Mutational analysis of an antibody Fv designed against a Thalassovita SCP domain

The target was an SCP domain-containing protein from Thalassovita, represented by a sequence that may cover only one domain: MAAGTSVQSAITSLLNAERTKRGLGPLTPDAKLNSAAASHARDMDRRDYFAHQSPEGRTHVDRITAAGYCRASTAENLAKGYRTPERVIAGWMESAGHRKNMLNRKYTRFGISKVNGYWVMTLAGPCV

Its binding site combined a charged patch at the end of a helix with neighbouring strands and loops bearing lysine, glycine and aromatic residues. The starting Fv was: VH: QVQLVQSGAEVKKPGASVKVSCKASGYTLTDYFLHWVRQAPGQRLEWMGWITFDDGLTRYSQKFQDRVTITRDTSTTTAYMELSSLRSEDTAVYYCALRNRRSYIFAFDIWGQGTMVTVSS VL: DIVMTQSPDSLAVSLGERATINCKSSQSLSSGYISGGSLAWYQQKPGQPPNLLIYWASNRASGVPDRFSGSGSGTDFTLTISSLQAEDVAVYYCHQYLSLTRTFGGGTKVEIK

Predicted complex (target, then binder):
């Protein structure tokens, strides 16, 4: 209970702190984006792989669509082995591609899931 | 403390099959992948595949997928690796090893003692 | 498959001296989205199974003496034994767990000089 709440709350706070110090609007957590993130994190954990595409070739766009999110610009950040929200956000901020996703003006919503040693963040813009 | 105990050494002829067992003791394995790894004499370790105890999901190395079958018996907490169509280059020590999904280690921290399989004509 | 290349193939070191073992991967094992690096080191003594020494490139496994340390990132990784003991005579293997297919280095045999 508290640990699950603290993951979502901690990531929301850390992500939006990075955006606020750069003059960007906050990202709002989204249940459908969380569901897409959780689906991928569970699959990677259960099938022991680490990639944006599942072994069947499904992408973050496919997962976000399957979760019922509207048509939008999307991105995905993955991490493996981090134990805390603070470390995963720091790790993503040190990686140019992951930092670009987290700091992109076009996104307004995000999802996050941690399953054992896997982290998935989904990001999406407004419905088009 | 989980321990892995493997079946004894085997001598086989080319073309035969071998089935090696790996019994886990002291704990349930619901949060583990059980892997099979082999090592030919003087050679590097070679990953063969894994099984999950709870639902029997498997993955096999591309090299072995046509000849290896990994199974488990949950009532005895035993995994099995069966290698068919044996060749002389299959002579190796076969290990089972565990990865604990909850430990965040991702590497193999518990190993069986190994089972020597010798394939000779 | 990610190819793991170890050097040297064998190494002779005087008791109490430093042993250094290198492992190079054909692809990066570390980044901002992988803690430390998806790389482990194992020790294997004759007639025994491998024994985990280091995981995530630099974390010592439980019970491993502090003379063993791991370092490196990207494609280049090092295992260091700061003061070689007689019981450290073994073959050492690196292991990547980034990809679907796990692969191991060819091993480095460490001997007493």
């Amino acid at each position: 209970m508290a640990a699950g709440t603290s993951v979502q709350s901690a990531i929301t706070s850390l992500l939006n702190a990075e955006r606020t110090k750069r003059g960007l609007g906050p990202l709002t957590p989204d249940a459908k984006l969380n569901s897409a993130a959780a689906s991928h994190a569970r699959d990677m954990d259960r099938r022991d792989y680490f990639a944006h595409q599942s072994p069947e070739g499904r992408t973050h766009v496919d997962r976000i669509t399957a979760a019922g999110y509207c048509r939008a610009s999307t991105a995905e950040n993955l991490a493996k082995g981090y134990r805390t929200p603070e470390r995963v956000i720091a790790g993503w901020m040190e990686s140019a591609g992951h930092r670009k996703n987290m700091l992109n003006r076009k996104y307004t919503r995000f999802g996050i899931s941690k399953v054992n040693g896997y982290w998935v963040m989904t990001l999406a813009g407004p419905c088009v | 403390q989980v321990q892995l105990v493997q079946s004894g050494a085997e001598v086989k002829k080319p073309g035969a099959s071998v089935k090696v067992s790996c019994k886990a003791s002291g704990y349930t394995l619901t949060d583990y992948f059980l892997h099979w790894v082999r090592q030919a004499p003087g050679q590097r370790l070679e990953w063969m595949g894994w099984i999950t105890f709870d639902d029997g999901l498997t993955r096999y190395s591309q090299k072995f997928q046509d000849r290896v079958t990994i199974t488990r018996d949950t009532s005895t907490t035993t995994a099995y690796m069966e290698l068919s169509s044996l060749r002389s280059e299959d002579t190796a020590v076969y290990y089972c090893a565990l990865r604990n999904r909850r430990s965040y280690i991702f590497a193999f921290d518990i190993w069986g003692q190994g089972t020597m399989v010798t394939v000779s004509s | 498959d990610i190819v793991m290349t170890q050097s040297p193939d064998s190494l002779a070191v005087s008791l109490g001296e430093r042993a250094t073992i290198n492992c190079k991967s054909s692809q990066s094992l570390s980044s901002g989205y992988i803690s430390g690096g998806s790389l482990a080191w194992y020790q294997q003594k004759p007639g025994q199974p491998p024994n985990l020494l280091i995981y995530w490139a630099s974390n010592r496994a439980s019970g491993v003496p502090d003379r063993f340390s791991g370092s490196g990132s990207g494609t280049d990784f090092t295992l260091t034994i700061s003061s070689l003991q007689a019981e450290d005579v073994a073959v050492y293997y690196c292991h990547q767990y980034l990809s679907l297919t796990r692969t191991f280095g060819g091993g480095t045999k460490v001997e007493i000089k």

Residues were numbered sequentially along each chain, not by an antibody scheme. Binder residues are marked VH or VL, and all others belong to the target. Every structure and outcome was a computational prediction, and none was measured in the laboratory. Each mutant was compared with the template, meaning the best design up to that point.

The first mutation was VH Leu57 to Ile, in CDR-H2, where the leucine lay against Arg46 and Arg47. Computed binding went down. Isoleucine retained only Arg46, and VH Arg59 lost its hydrogen bond to the Arg47 backbone, suggesting that branching nearer the main chain fitted this spot less well.

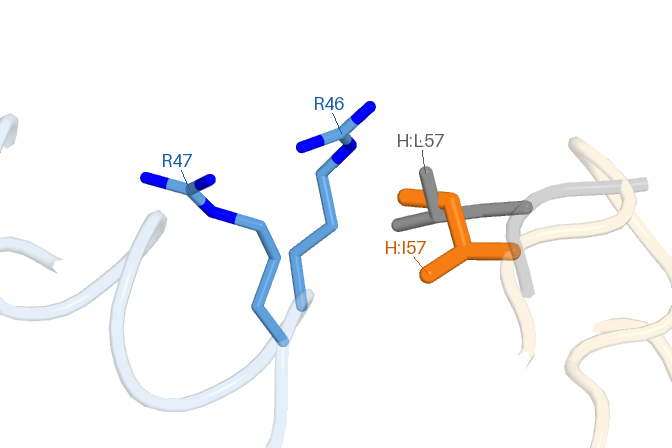
VH Leu57 to Ile beside Arg46 and Arg47, with the old side chain in gray, the new one in orange and target residues in blue. In every panel, a dashed line is a polar contact in that particular model; the text follows the consensus of the predictions, so the two can differ.

VH Phe33, which rested on Arg46 and Asp48 from CDR-H1, was changed to Asp. This was predicted to be severely damaging, and the complex could not be modelled reliably. The mutation probably removed useful packing while placing a negative charge near Asp48.

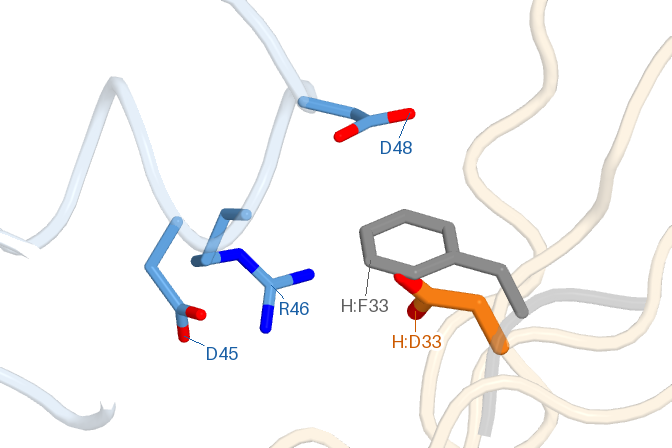
VH Phe33 to Asp, with target Asp45, Arg46 and Asp48.

A double mutant combined VL Ser38 to Arg with VL Tyr97 to Ser. The CDR-L1 serine had grazed Lys80, and the CDR-L3 tyrosine had hydrogen bonded to it through the backbone. The predicted effect was strongly negative, with no dependable binding mode. Repulsion from Lys80 or loss of aromatic support was plausible, but the two could not be separated.

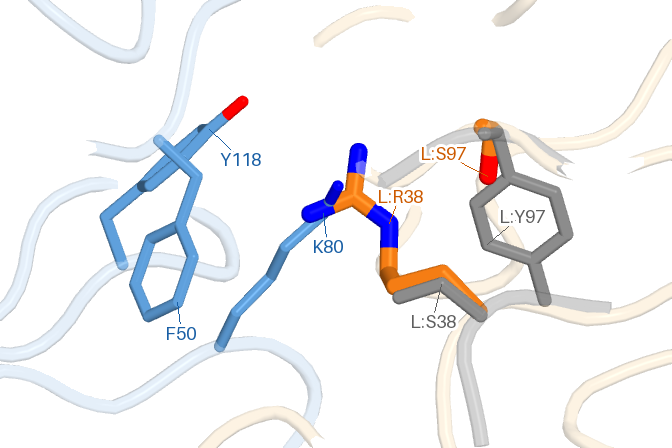
VL Ser38 to Arg and VL Tyr97 to Ser, laid onto the template pose near target Phe50, Lys80 and Tyr118.

In CDR-H3, VH Arg102 made marginal contact with Asn116 and was mutated to Gln. The change was predicted to be neutral and was not retained. Glutamine was equally peripheral, so the charge seemed to matter little.

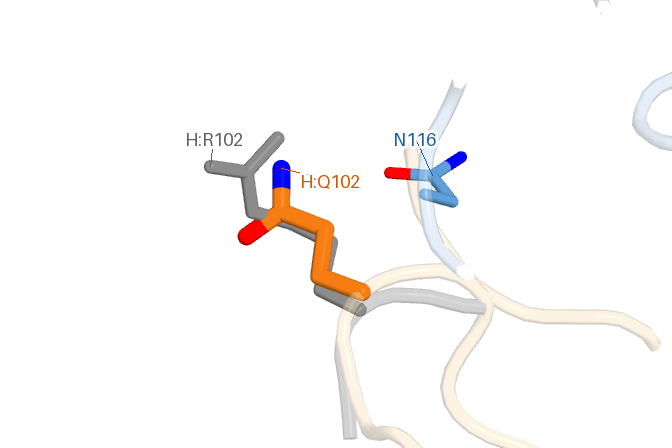
VH Arg102 to Gln, next to target Asn116.

VL Ile34 to Gln replaced a CDR-L1 side chain that leaned on Phe50. Computed binding stayed about level, and the template was kept. Glutamine only brushed Lys80, while VL Gly32 lost its bond to Tyr82, and VL Tyr33 lost its Ala79 contact and backbone bond to Lys80. That arrangement of the loop apparently contributed little.

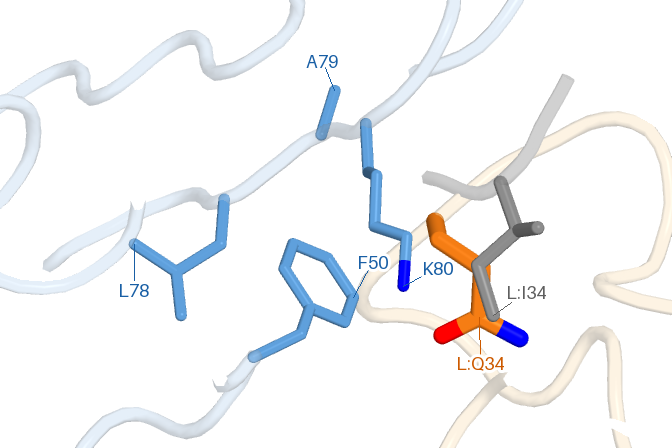
VL Ile34 to Gln, with target Phe50, Leu78, Ala79 and Lys80.

VH Thr52 to Met was paired with VL Tyr33 to Glu. The CDR-H2 threonine had scarcely reached Arg46, whereas the tyrosine had contacted Phe50, Leu78, Ala79 and His98 and shared a main-chain hydrogen bond with Lys80. The modelled interface improved, and this mutant became the template. VH Met52 had no consistent partner, while VL Glu33 lay against Tyr82 and bonded to it through the backbone. Contacts of VH Phe33 with Arg46, VH Arg59 with the Arg47 backbone and VL Ile34 with Phe50 were lost. CDR-L1 may have settled more favourably, although neither mutation could be credited alone.

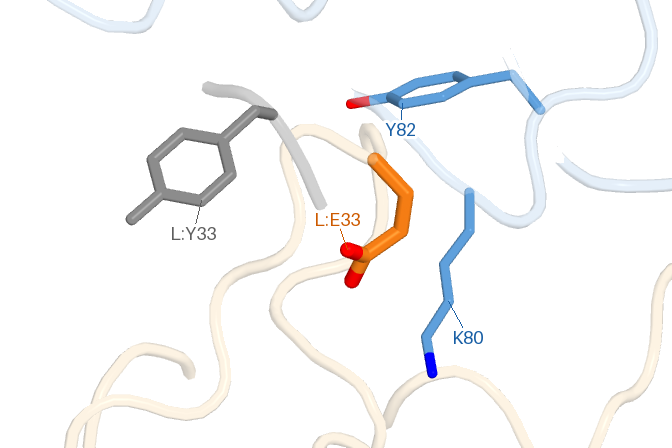
VL Tyr33 to Glu near target Lys80 and Tyr82, with the earlier binder laid onto the new pose.

VL Gly32, whose backbone hydrogen bonded to Tyr82, was next changed to Ile. The mutation was predicted to be deleterious. Isoleucine kept that bond and reached Ser95, and VL Glu33 gained bonds to Lys80 and His98, but VL Tyr97 lost its bond to Lys80. A side chain here may have restricted the loop at a cost exceeding the added contacts.

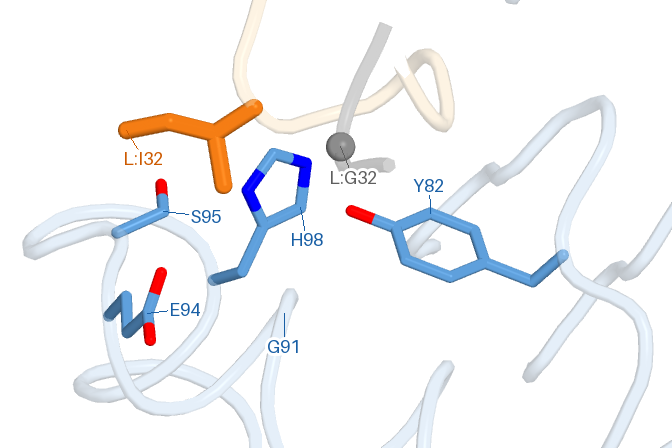
VL Gly32 to Ile, with target Tyr82, Gly91, Glu94, Ser95 and His98.

Another mutant joined VH Phe106 to Glu with VL Arg102 to Val. The CDR-H3 phenylalanine had covered Lys80, Gly81, Gly117 and Tyr118, and the CDR-L3 arginine had formed a salt bridge with Asp48. Computed binding went down sharply, and no credible complex emerged. Loss of the aromatic packing, the ion pair or both was the likely cause.

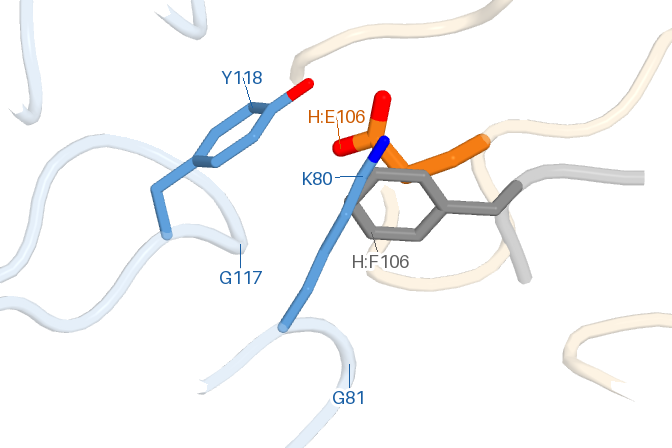
VH Phe106 to Glu, among target Lys80, Gly81, Gly117 and Tyr118.

VL Ile34, now bonded through its backbone to Tyr82, was shortened to Val. This was predicted to be tolerated without gain, so the template stood. Valine only skimmed Phe50, Lys80 and Tyr82, again implying that isoleucine was dispensable.

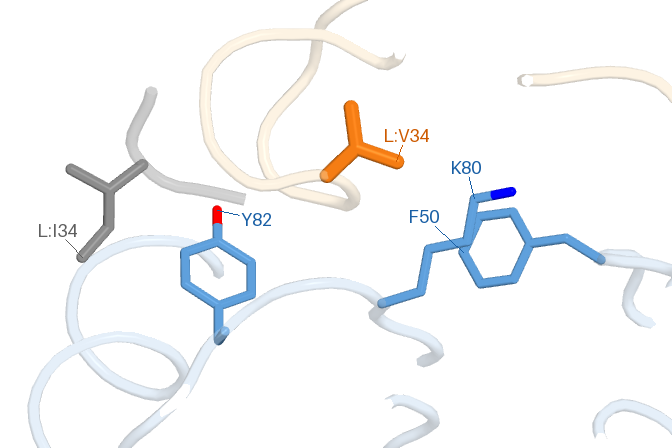
VL Ile34 to Val near target Phe50, Lys80 and Tyr82, with the earlier binder laid onto the new pose.

VH His35 to Phe was tested together with VL Gly32 to Asp. The CDR-H1 histidine had lain at the fringe of Asp48, and the glycine had bonded to Tyr82. The modelled interface deteriorated. VH Phe35 remained marginal, and VH Trp50 lost its hydrogen bond to Asp48. VL Asp32, like isoleucine before it, kept the Tyr82 bond and reached Ser95. Either disturbance around Asp48 or removal of the glycine could have been responsible.

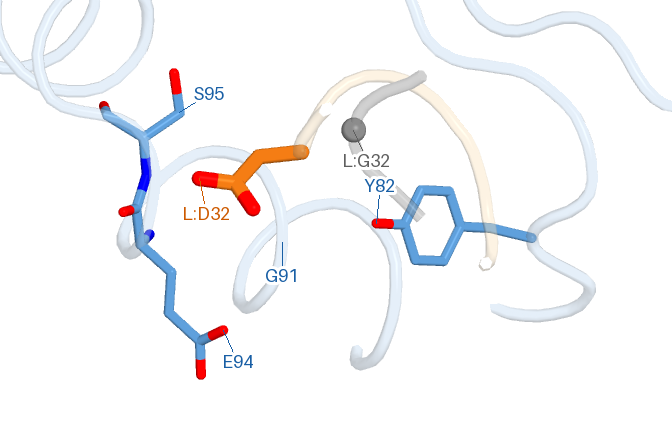
VL Gly32 to Asp, with target Tyr82, Gly91, Glu94 and Ser95.

VL Ile34, with its backbone bond to Tyr82, was then mutated to Pro. The predicted effect was positive, and proline was carried forward. Its ring sat against Gly81 and Tyr82, and VL Gly32 gained a main-chain hydrogen bond with Lys80. Since glutamine and valine had made little difference, proline probably helped by constraining the loop in a suitable shape.

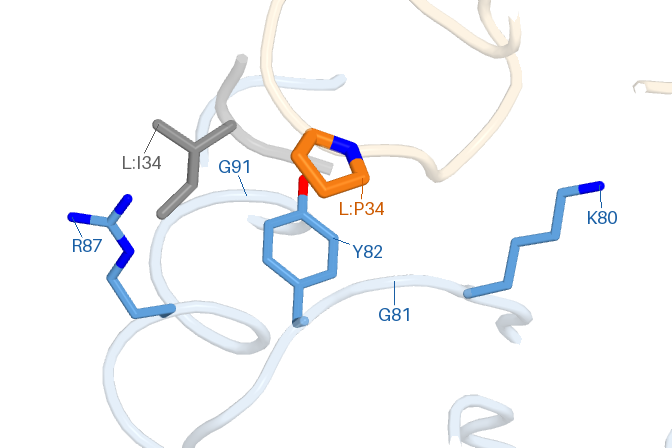
VL Ile34 to Pro, with target Lys80, Gly81, Tyr82, Arg87 and Gly91.

VH Tyr104 to Trp was combined with VL Ser38 to Gly. The CDR-H3 tyrosine had rested on Gly81 and Arg83, and the serine had lightly touched Lys80. The pair was predicted to be highly deleterious. Tryptophan kept the same partners, while glycine made no stable contact. VH Phe106 lost Gly81, and VL Gly32 and VL Glu33 lost interactions with Lys80. VH Asp54 gained a salt bridge to Arg46, and VH Arg101 bonded to Asn116 but approached the similarly charged Arg46. A looser hold around Lys80 may have mattered, though the contacts did not fully explain so large a decline.

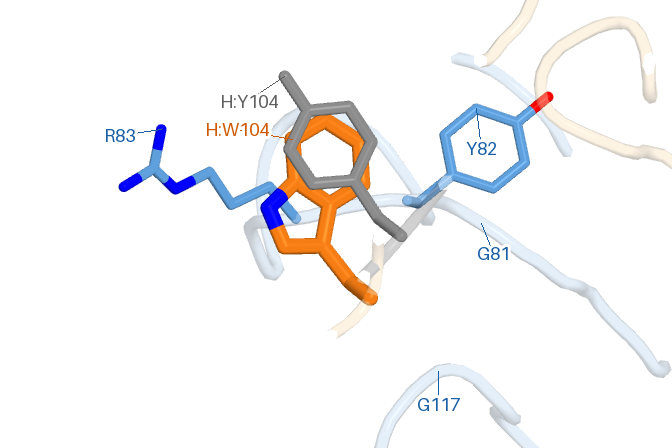
VH Tyr104 to Trp, with target Gly81, Tyr82, Arg83 and Gly117.

VH Phe33 to Met and VH Arg101 to Trp were introduced together. The phenylalanine had contacted Arg46 and Asp48 in this template, and the arginine had formed a salt bridge with Asp45. Computed binding fell steeply, and the Fv could not be placed with confidence. Both mutations plausibly weakened recognition of the charged patch, in unknown proportions.

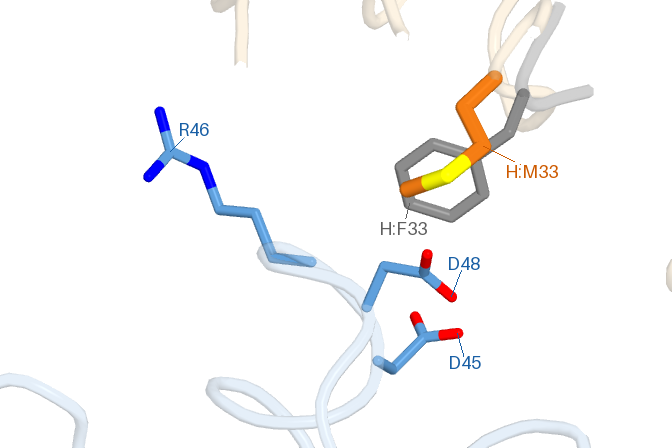
VH Phe33 to Met, laid onto the template pose beside target Asp45, Arg46 and Asp48.

VL Glu33, which lay against Lys80 and bonded through its backbone to Tyr82, was changed to Ile. This was predicted to be advantageous and was adopted. Isoleucine preserved both interactions and added packing with Phe50, while the VL Leu98 backbone gained a bond to Lys80. A compact hydrophobic group seemed to suit the Phe50 ring and the aliphatic stem of Lys80 better than a carboxylate did.

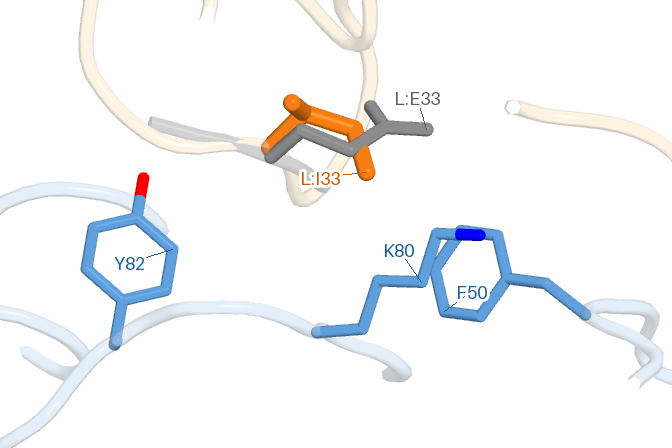
VL Glu33 to Ile, with target Phe50, Lys80 and Tyr82.

The best design overall carried VH Thr52 to Met, VL Tyr33 to Ile and VL Ile34 to Pro. Its interface was modelled with confidence, and its predicted binding was far better than at the start. Its sequence was: VH: QVQLVQSGAEVKKPGASVKVSCKASGYTLTDYFLHWVRQAPGQRLEWMGWIMFDDGLTRYSQKFQDRVTITRDTSTTTAYMELSSLRSEDTAVYYCALRNRRSYIFAFDIWGQGTMVTVSS VL: DIVMTQSPDSLAVSLGERATINCKSSQSLSSGIPSGGSLAWYQQKPGQPPNLLIYWASNRASGVPDRFSGSGSGTDFTLTISSLQAEDVAVYYCHQYLSLTRTFGGGTKVEIK

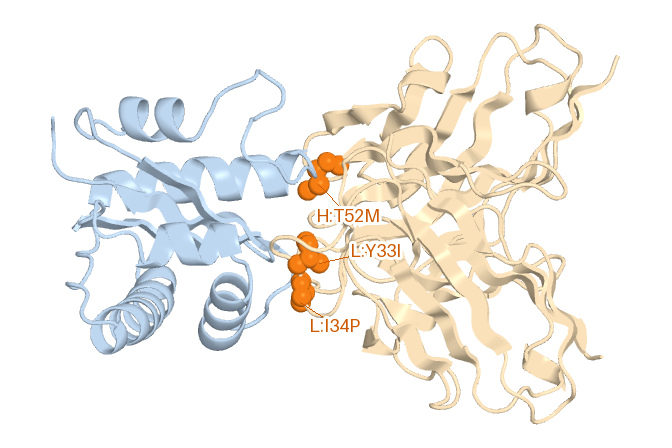
The final complex, with the target in pale blue, the binder in pale orange and side chains differing from the start as orange spheres.

Taken together, the predictions favoured complementary charges and aromatic packing at the charged patch. VH Arg101 met Asp45, VH Asp55 met Arg46, and VH Arg99 and VL Arg102 met Asp48, flanked by VH Phe33, VH Trp50 and VH Leu57. Around Lys80 to Arg83 and Gly117, they favoured the aromatic surfaces of VH Tyr104, VH Phe106 and VL Trp56, together with backbone hydrogen bonds to Lys80. Several of these roles were inferred only from contacts or double mutants.

The clearest predicted gains lay in CDR-L1, which did best with glycine at VL 32, a compact hydrophobic residue at VL 33 and proline at VL 34. The models argued against an acid at VH 33, isoleucine at VH 57 and a side chain at VL 32. They also disfavoured paired changes that removed both an aromatic residue and a salt bridge, or that replaced VL Ser38 along with an interface tyrosine.